User: The target is a DUF1651 domain-containing protein from Synechococcales: MATQWWVRPRFDGGCDYVRLRLDGSPAADPAGNVEWIEGSHLPPQMPLLKKRLWFSAELAQRRQLQLQASGFEPSQPVF

The starting antibody Fv, numbered sequentially along each chain, is: VH: QVQLVQSGAEVKKPGASVKVSCKASGYTFTNYSINWVRQAPGQGLEWMGWINPYDGDTNYAQKVQGRVTMTADTSTSTAYMDLRSLRSDDTAVYYCARYSYTTGSRYYRYLDVWGQGTTVTVSS VL: DIVMTQTPLSLSVTPGQPASISCKSSQSLVDYLGRTRLYWYLQKPGQPPQLLIYEVSNRASGVPDRFSGSGSGTDFTLKISRVEAEDVGIYYCMQNARGSDTFGQGTKVEIK

Computed backbone of the complex, before any changes:
């Protein structure tokens, strides 16, 4: 199972994050098998999950390019 | 070739508004933020904010928050910066610039392509 | 916002002599990922700014090796080992470590 992370710095020293699971999940319907999680993390607080979405692989690829236009960059897991 | 072309010089009175355009060509407009940076006479550069042209999301510098609106028209590949309630200290050259990124072995972001600048003069 | 302070604000340099520009930030420029987000731009007369140095010490493509950057945390330096006529312009440090970009005041470099 492949997982990808994108992060953007926050003014407070934490980050905004996006996590994708590109291999799909057991719950995905045929049109949307990429789990897309958006959230934030300010250690030592627990990470916040703000949004969970399901996308097709094609849409997830296009949305990742959009993340770069908002200042996100690829990252290793941050938690 | 990647290019940003801005609208022409403007002369305004205090209290008015100005809208500067920035037309992009030579790249996929929706894949890169458009940033606005201004430079008052004899002063340094001041970042004003960016727009994500894909979804219209914006991030404004604190100093101009509440007076600026940045928009993008994907059908014309044109970004706009609208600055309201102009004051004499808004007199500056206004640049649009693209935040770009590398795709090689090291990822970093930088302002790589700049427009030619638009002079806005605010005087009574 | 992180305040970026450059010294000196102006340099007059004999061709072939070295130049050194200091940039100090009001906060650490080390971001959440552990990268130091300090950049140097050059604005030549009549031109928009162009990137010289990214992330403290890395030269951008096409930048001569007479330009070098150093520093850490809050204290950074740009050096030009031998200033040439084409190096005239205003040098800015810039940070993007916290989601809101800021530039230094600029250092104007002239040939005497």
């Amino acid at each position: 199972m492949a997982t990808q992370w994108w992060v953007r710095p926050r003014f407070d020293g934490g980050c905004d994050y996006v996590r994708l699971r590109l291999d799909g999940s057991p719950a995905a319907d045929p049109a949307g098998n990429v789990e897309w999680i958006e959230g934030s993390h300010l250690p030592p607080q627990m990470p916040l999950l703000k949004k969970r979405l399901w996308f097709s692989a094609e849409l997830a690829q296009r949305r990742q390019l959009q993340l770069q236009a908002s200042g996100f960059e690829p990252s290793q897991p941050v938690f | 070739q990647v290019q940003l072309v801005q609208s022409g010089a403007e002369v305004k009175k205090p209290g008015a508004s100005v809208k500067v355009s920035c037309k992009a060509s030579g790249y996929t407009f929706t894949n890169y933020s458009i940033n606005w940076v201004r430079q008052a006479p004899g002063q340094g550069l001041e970042w004003m904010g960016w727009i994500n042209p894909y979804d219209g999301d914006t991030n404004y510098a604190q100093k101009v928050q509440g007076r600026v609106t940045m928009t993008a028209d994907t059908s014309t590949s044109t970004a706009y910066m609208d600055l309201r309630s102009l004051r004499s200290d808004d007199t500056a050259v206004y640049y649009c610039a693209r935040y770009s990124y590398t795709t090689g072995s090291r990822y970093y972001r930088y302002l790589d392509v700049w427009g030619q600048g638009t002079t806005v003069t605010v005087s009574s | 916002d992180i305040v970026m302070t450059q010294t000196p604000l102006s340099l007059s340099v004999t061709p072939g002599q070295p130049a050194s520009i200091s940039c100090k930030s009001s906060q650490s420029l080390v971001d959440y990922l552990g990268r130091t987000r300090l950049y140097w731009y050059l604005q030549k007369p009549g031109q928009p700014p162009q990137l010289l140095i990214y992330e403290v010490s890395n030269r951008a493509s096409g930048v001569p090796d007479r330009f070098s950057g150093s520093g850490s945390g809050t204290d950074f330096t740009l050096k030009i080992s031998r200033v040439e006529a084409e190096d005239v312009g205003i040098y800015y440090c810039m940070q993007n470590a916290r989601g809101s970009d800021t530039f230094g005041q600029g250092t104007k470099v002239e040939i005497k």

Advisor: All structures and binding outcomes here are computed, not measured.

User: Round 1 makes H:Y32F and H:Y101I in the heavy chain and L:Y32D in the light. H:Tyr32 grazes Ala69 (target residues go unprefixed), H:Tyr101 hydrogen-bonds to Gln68, and L:Tyr32 hydrogen-bonds to His41 while lying against Gly14, Cys15, Pro43 and Val78. Is binding tightened or loosened?

Advisor: Greatly loosened, by the look of the prediction, so the start remains the incumbent. No reliable pose emerges. A short, charged aspartate probably cannot cover the largely nonpolar patch under L:Tyr32, though any of the three mutations could contribute.

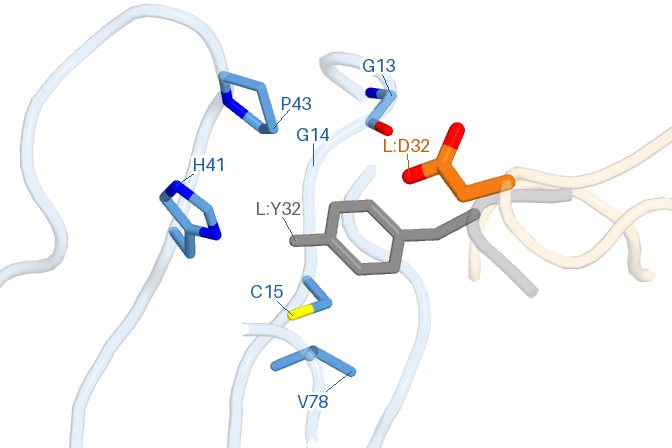
L:Y32D is shown with the old side chain gray, the new one orange, and target residues including Cys15, His41, Pro43 and Val78 blue. Dashes in these pictures mark polar contacts in a single prediction; the description keeps to bonds found in a majority of the models.

User: I'm thinking about H:S33R, L:R37F and L:R98Q. H:Ser33 sits against Ala69, L:Arg37 forms a salt bridge with Glu73, and L:Arg98 meets Phe11 through packing and a backbone hydrogen bond. Worth it?

Advisor: Probably not; binding is predicted to fall sharply, with no trustworthy placement. Phenylalanine cannot pair with the charge on Glu73, and arginine may crowd Ala69.

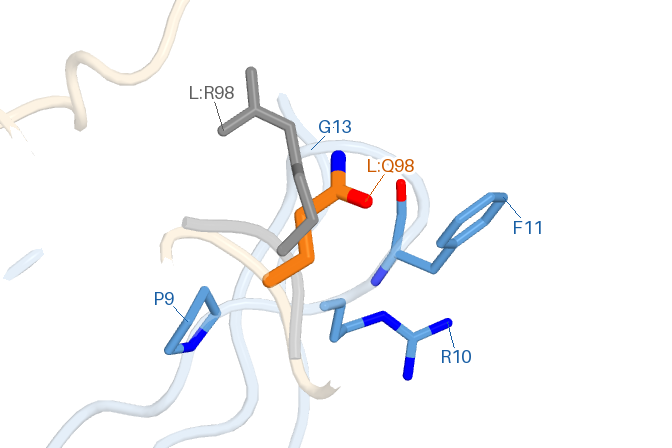
L:R98Q appears beside target Pro9, Arg10, Phe11 and Gly13.

User: H:Tyr54 rests on Gln66, while H:Tyr107 hydrogen-bonds to Gln68 and the Phe72 backbone and touches Glu73 and Pro74. Do H:Y54F and H:Y107W undermine what the incumbent does well?

Advisor: No, they are predicted to build on it, and both carry forward. H:Phe54 still meets Gln66, and H:Trp107 lies against Pro74. Both H:Tyr107 hydrogen bonds disappear, as does one from H:Asn52 to the Gln66 backbone. The broader indole may suit the proline ring, but the contacts alone do not explain the gain.

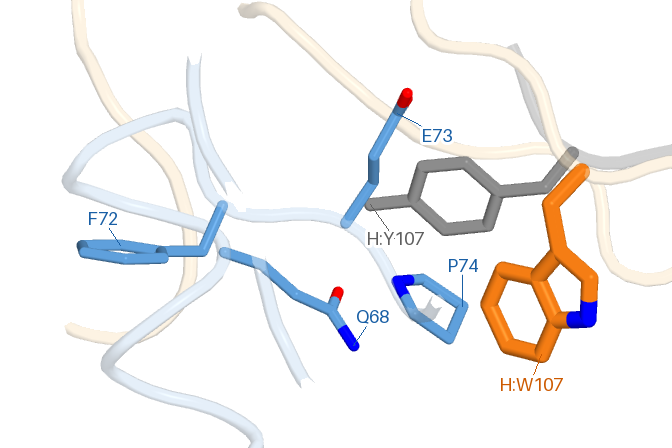
H:Y107W is shown with target Gln68, Phe72, Glu73 and Pro74.

User: Round 4 pairs H:Y32T with H:S33Q. H:Tyr32 brushes Ala69, and H:Ser33 sits against it. Does this hurt binding?

Advisor: Yes, it badly hurts predicted binding, and no dependable pose results. Glutamine may need more room than Ala69 leaves, or the tyrosine ring may have supported its own loop.

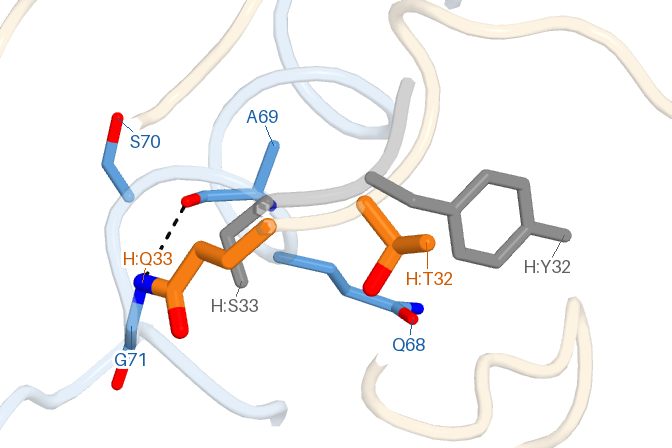
H:S33Q and H:Y32T appear near target Gln68, Ala69, Ser70 and Gly71.

User: In the incumbent, H:Phe54 rests on Gln66, and L:Arg98 only skims Pro9, Arg10, Phe11 and Gly13. Do H:F54V and L:R98T strengthen or weaken the complex?

Advisor: They weaken the modelled complex severely, leaving its arrangement uncertain. Both new side chains branch close to the backbone, which might disturb the shape of these loops.

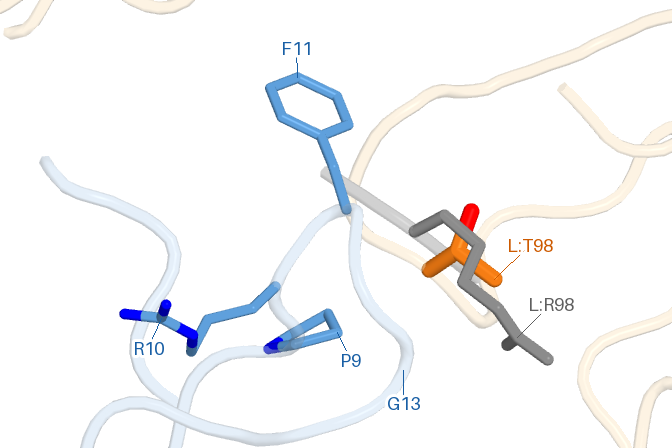
L:R98T is drawn with target Pro9, Arg10, Phe11 and Gly13.

User: Round 6 brings H:F54S, L:N96S and L:S100F. H:Phe54 contacts Gln66, L:Asn96 grazes Pro9, and L:Ser100 lies against Phe11. Tighter or looser binding?

Advisor: Tighter, as computed, and this becomes the incumbent. H:Ser54 keeps the Gln66 contact, while L:Ser96 and L:Phe100 only brush Pro9 and Phe11, respectively. The gains lie elsewhere: H:Asn52 regains its bond to the Gln66 backbone, H:Asp57 forms a salt bridge with Arg8, and H:Trp107 hydrogen-bonds to Gln68. The small H:Ser54 may let CDR-H2 settle closer, but the credit belongs to the set.

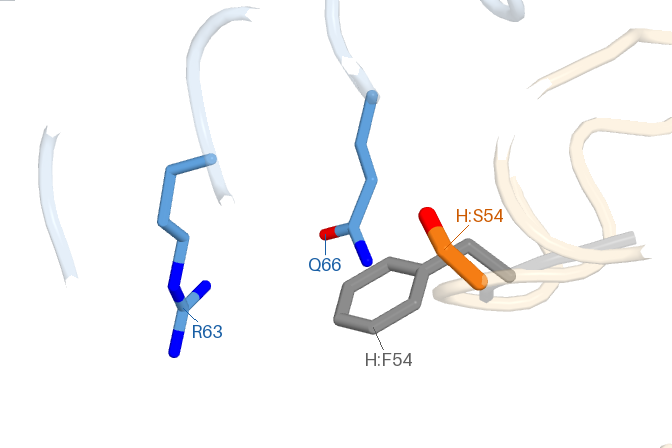
H:F54S is shown beside target Arg63 and Gln66.

User: H:Ser33 and H:Asn52 both touch Ala69, and H:Asn52 hydrogen-bonds to Ser70 and the Gln66 backbone. L:Arg98 again bonds backbone to backbone with Phe11. With H:S33D, H:N52Q and L:R98P, is binding tightened or loosened?

Advisor: Much loosened, going by the prediction, which finds no convincing pose. Proline restricts the backbone and lacks an amide hydrogen, so it may spoil the pairing with Phe11. Aspartate also brings a charge beside nonpolar Ala69.

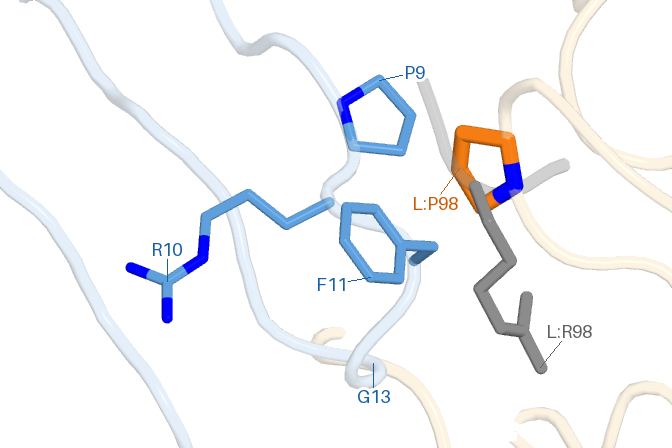
L:R98P appears with target Pro9, Arg10, Phe11 and Gly13.

User: How about H:S54P and L:S96H? H:Ser54 meets Gln66, and L:Ser96 just reaches Pro9. Worth it?

Advisor: Probably not; a steep fall in binding is predicted, without a reliable pose. Proline could distort the loop carrying H:Asn52 and H:Asp57, and histidine may be too bulky for its place in CDR-L3.

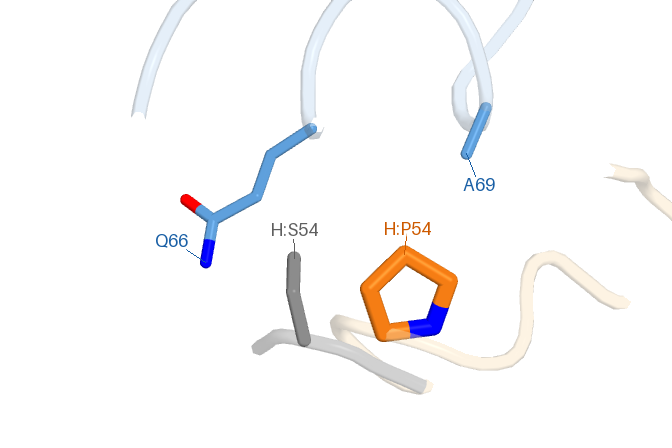
H:S54P is drawn near target Gln66 and Ala69.

User: Round 9 tries H:S33Y, H:Y101H and L:Y32A. H:Ser33 touches Ala69, H:Tyr101 rests on Gln68, and L:Tyr32 covers the patch around His41. Does this undermine the incumbent?

Advisor: Yes, it undermines predicted binding heavily, and the antibody docks differently. H:Tyr33 now meets Phe11, and H:His101 has no lasting contact. L:Ala32 bonds to the Gly13 backbone and keeps Gly14, Cys15 and Pro43, but loses His41 and Val78. Alanine seems too small to span that patch, and tyrosine may not fit beside Ala69.

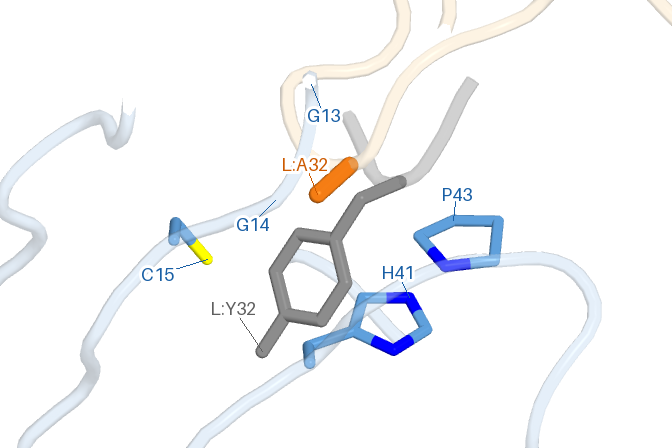
L:Y32A is shown with target Gly13, Gly14, Cys15, His41 and Pro43.

User: H:Asn31 skims Leu65, Gln66 and Ala69, while H:Asn52 bonds to Gln66 and Ser70. Do H:N31Q and H:N52Q hurt binding?

Advisor: Yes, computed binding suffers greatly, and the pose changes. H:Gln31 hydrogen-bonds to the backbones of Pro44 and Gln45. H:Gln52 bonds to Trp5, Arg19 and the Phe79 backbone, and touches Pro77. One extra methylene may put the amide out of register with Gln66 and Ser70, and the new bonds apparently do not compensate.

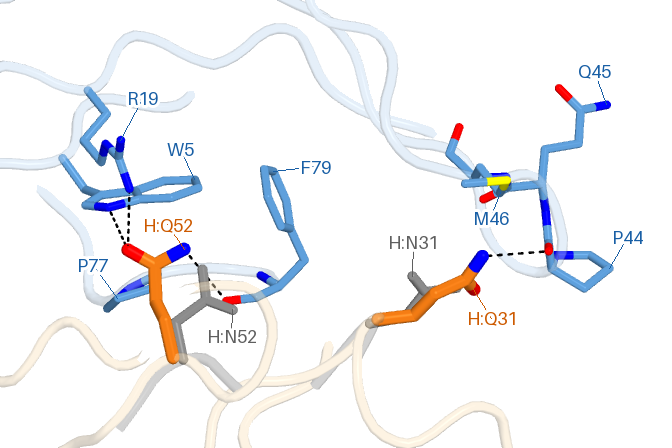
H:N52Q and H:N31Q appear among target residues including Trp5, Arg19, Pro44, Gln45 and Phe79.

User: Round 11 combines H:S33R and H:N52G, replacing the serine against Ala69 and the asparagine bonded to Gln66 and Ser70. Does that strengthen or weaken the complex?

Advisor: It is predicted to weaken it drastically, with no settled placement. Glycine has no side chain to make those bonds, and arginine is probably too large against this helix.

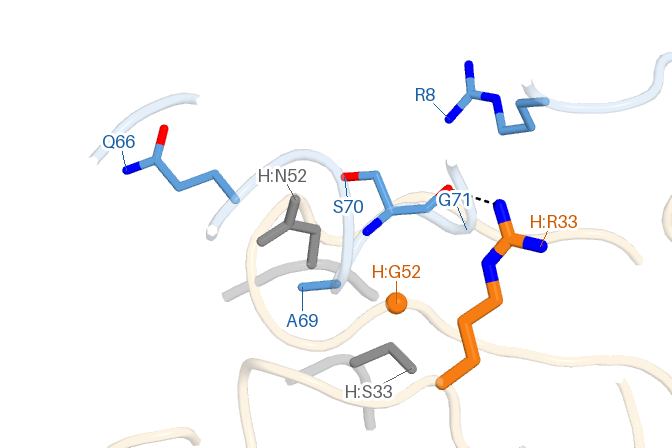
H:S33R and H:N52G are drawn with target Arg8, Gln66, Ala69, Ser70 and Gly71.

User: H:Asn31 lightly touches that helix, and L:Tyr32 bonds to His41 amid Gly14, Cys15, Pro43 and Val78. Tighter or looser after H:N31H and L:Y32R?

Advisor: Far looser in the prediction, and the pose is unresolved. Arginine has reach, but its flexible, charged chain likely substitutes poorly for a flat aromatic ring. The histidine's share is unclear.

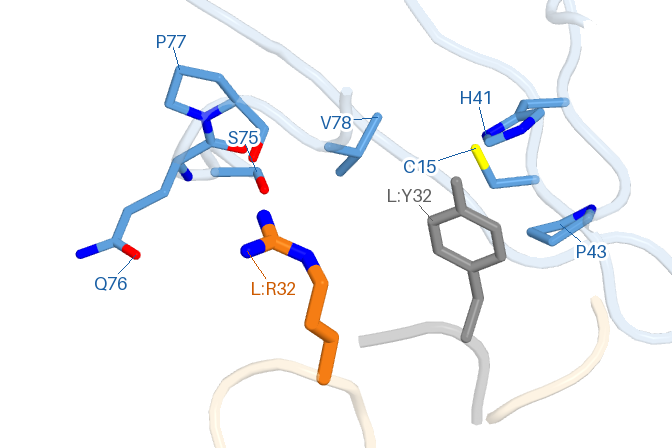
L:Y32R is shown near target residues including Cys15, His41, Pro43 and Val78.

User: H:Tyr101 lies against Gln68, and H:Arg106 makes no consistent target contact. With H:Y101R and H:R106D, is binding tightened or loosened?

Advisor: Loosened, by the look of the model. H:Arg101 keeps Gln68 and bonds to the Leu65 backbone, the H:Thr102 backbone bonds to Gln68, and H:Asp106 remains unengaged. H:Trp107 now leans on Gln68 but loses its hydrogen bond there and its Pro74 contact, and the salt bridge from L:Arg35 to Glu73 breaks. Those losses plausibly outweigh the gains.

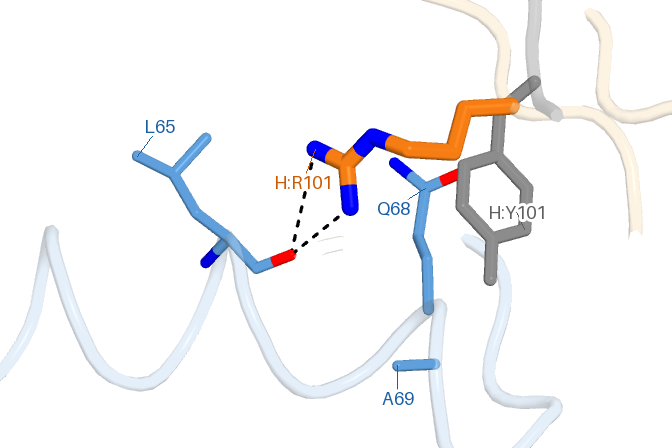
H:Y101R appears beside target Leu65, Gln68 and Ala69.

User: I'm considering L:L33V and L:R35N. L:Leu33 touches Val7 and Glu73, and L:Arg35 forms a salt bridge with Glu73. Worth it?

Advisor: Probably not; binding is expected to drop substantially, and the pose shifts. L:Val33 meets Gly71 and Glu73 but no longer Val7, while L:Asn35 hydrogen-bonds to Glu73. Shorter nonpolar reach and a lost charge pair are likely reasons.

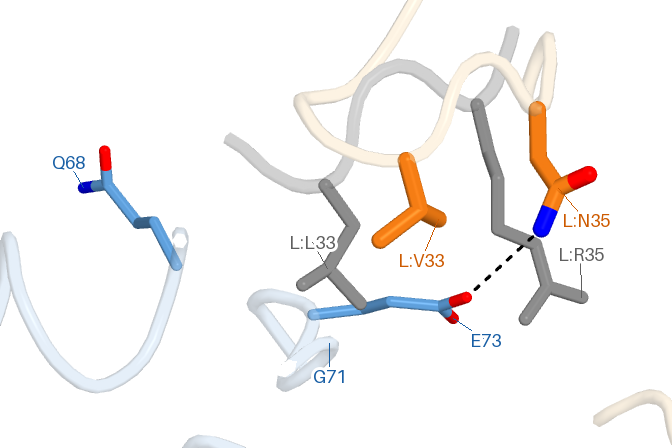
L:L33V and L:R35N are drawn with target Gln68, Gly71 and Glu73.

User: L:Leu33 contacts Val7 and Glu73, L:Arg98 pairs with Phe11, and L:Gly99 grazes Pro9. Do L:L33I, L:R98G and L:G99S undermine the incumbent?

Advisor: Yes, they are predicted to undermine it severely, and no credible pose appears. Moving the glycine removes the side chain beside Phe11 and may reshape CDR-L3, while isoleucine may fit Val7 less well.

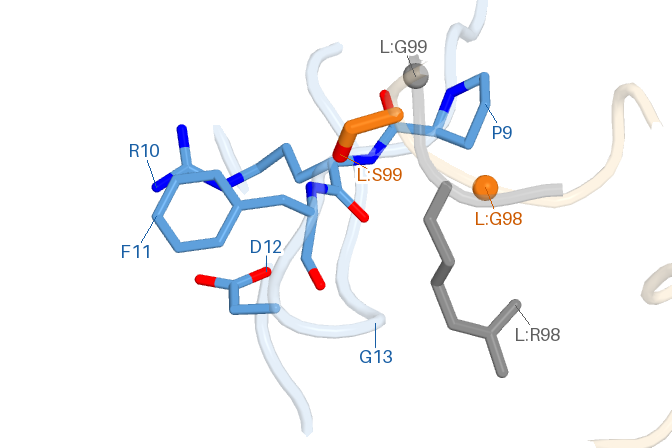
L:R98G and L:G99S appear with target Pro9, Arg10, Phe11, Asp12 and Gly13.

User: Which design comes out best, and what does this target want?

Advisor: The round 6 design, carrying H:Y54S, H:Y107W, L:N96S and L:S100F, is predicted to bind far better than the start, with moderate confidence in its interface: VH: QVQLVQSGAEVKKPGASVKVSCKASGYTFTNYSINWVRQAPGQGLEWMGWINPSDGDTNYAQKVQGRVTMTADTSTSTAYMDLRSLRSDDTAVYYCARYSYTTGSRWYRYLDVWGQGTTVTVSS VL: DIVMTQTPLSLSVTPGQPASISCKSSQSLVDYLGRTRLYWYLQKPGQPPQLLIYEVSNRASGVPDRFSGSGSGTDFTLKISRVEAEDVGIYYCMQSARGFDTFGQGTKVEIK

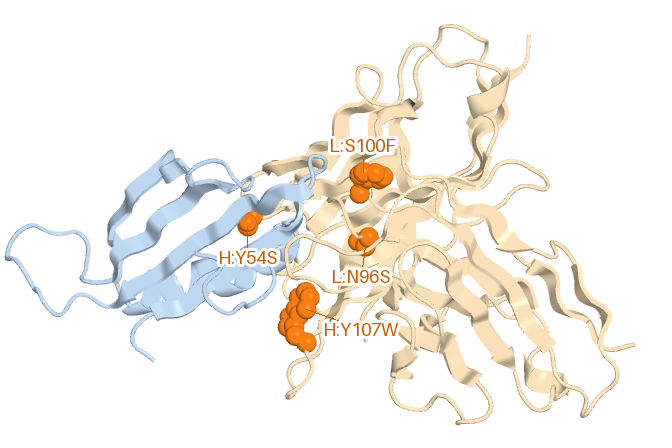
The whole complex shows the target in pale blue, the binder in pale orange, and side chains differing from the start as orange spheres.

Along the target's helix, the predictions favor small H:Ser33 against Ala69, aromatic H:Trp50 and H:Tyr101 against Ser70 and Gln68, and the short amide of H:Asn52 bonding to Gln66 and Ser70. H:Ser54 suffices at Gln66. They also favor broad rings, with H:Trp107 over Pro74 and L:Tyr32 across the His41 patch, plus nonpolar L:Leu33 reaching Val7. Complementary charges pair L:Arg35 and L:Arg37 with Glu73, and H:Asp57 with Arg8, while L:Arg98 holds Phe11 through packing and a backbone bond.

They disfavor enlarging H:Ser33, lengthening or removing the H:Asn52 side chain, putting valine or proline in place of H:Ser54, and replacing H:Tyr101, L:Tyr32 or those light-chain arginines. Every round changes several residues, so each single-position preference remains an inference.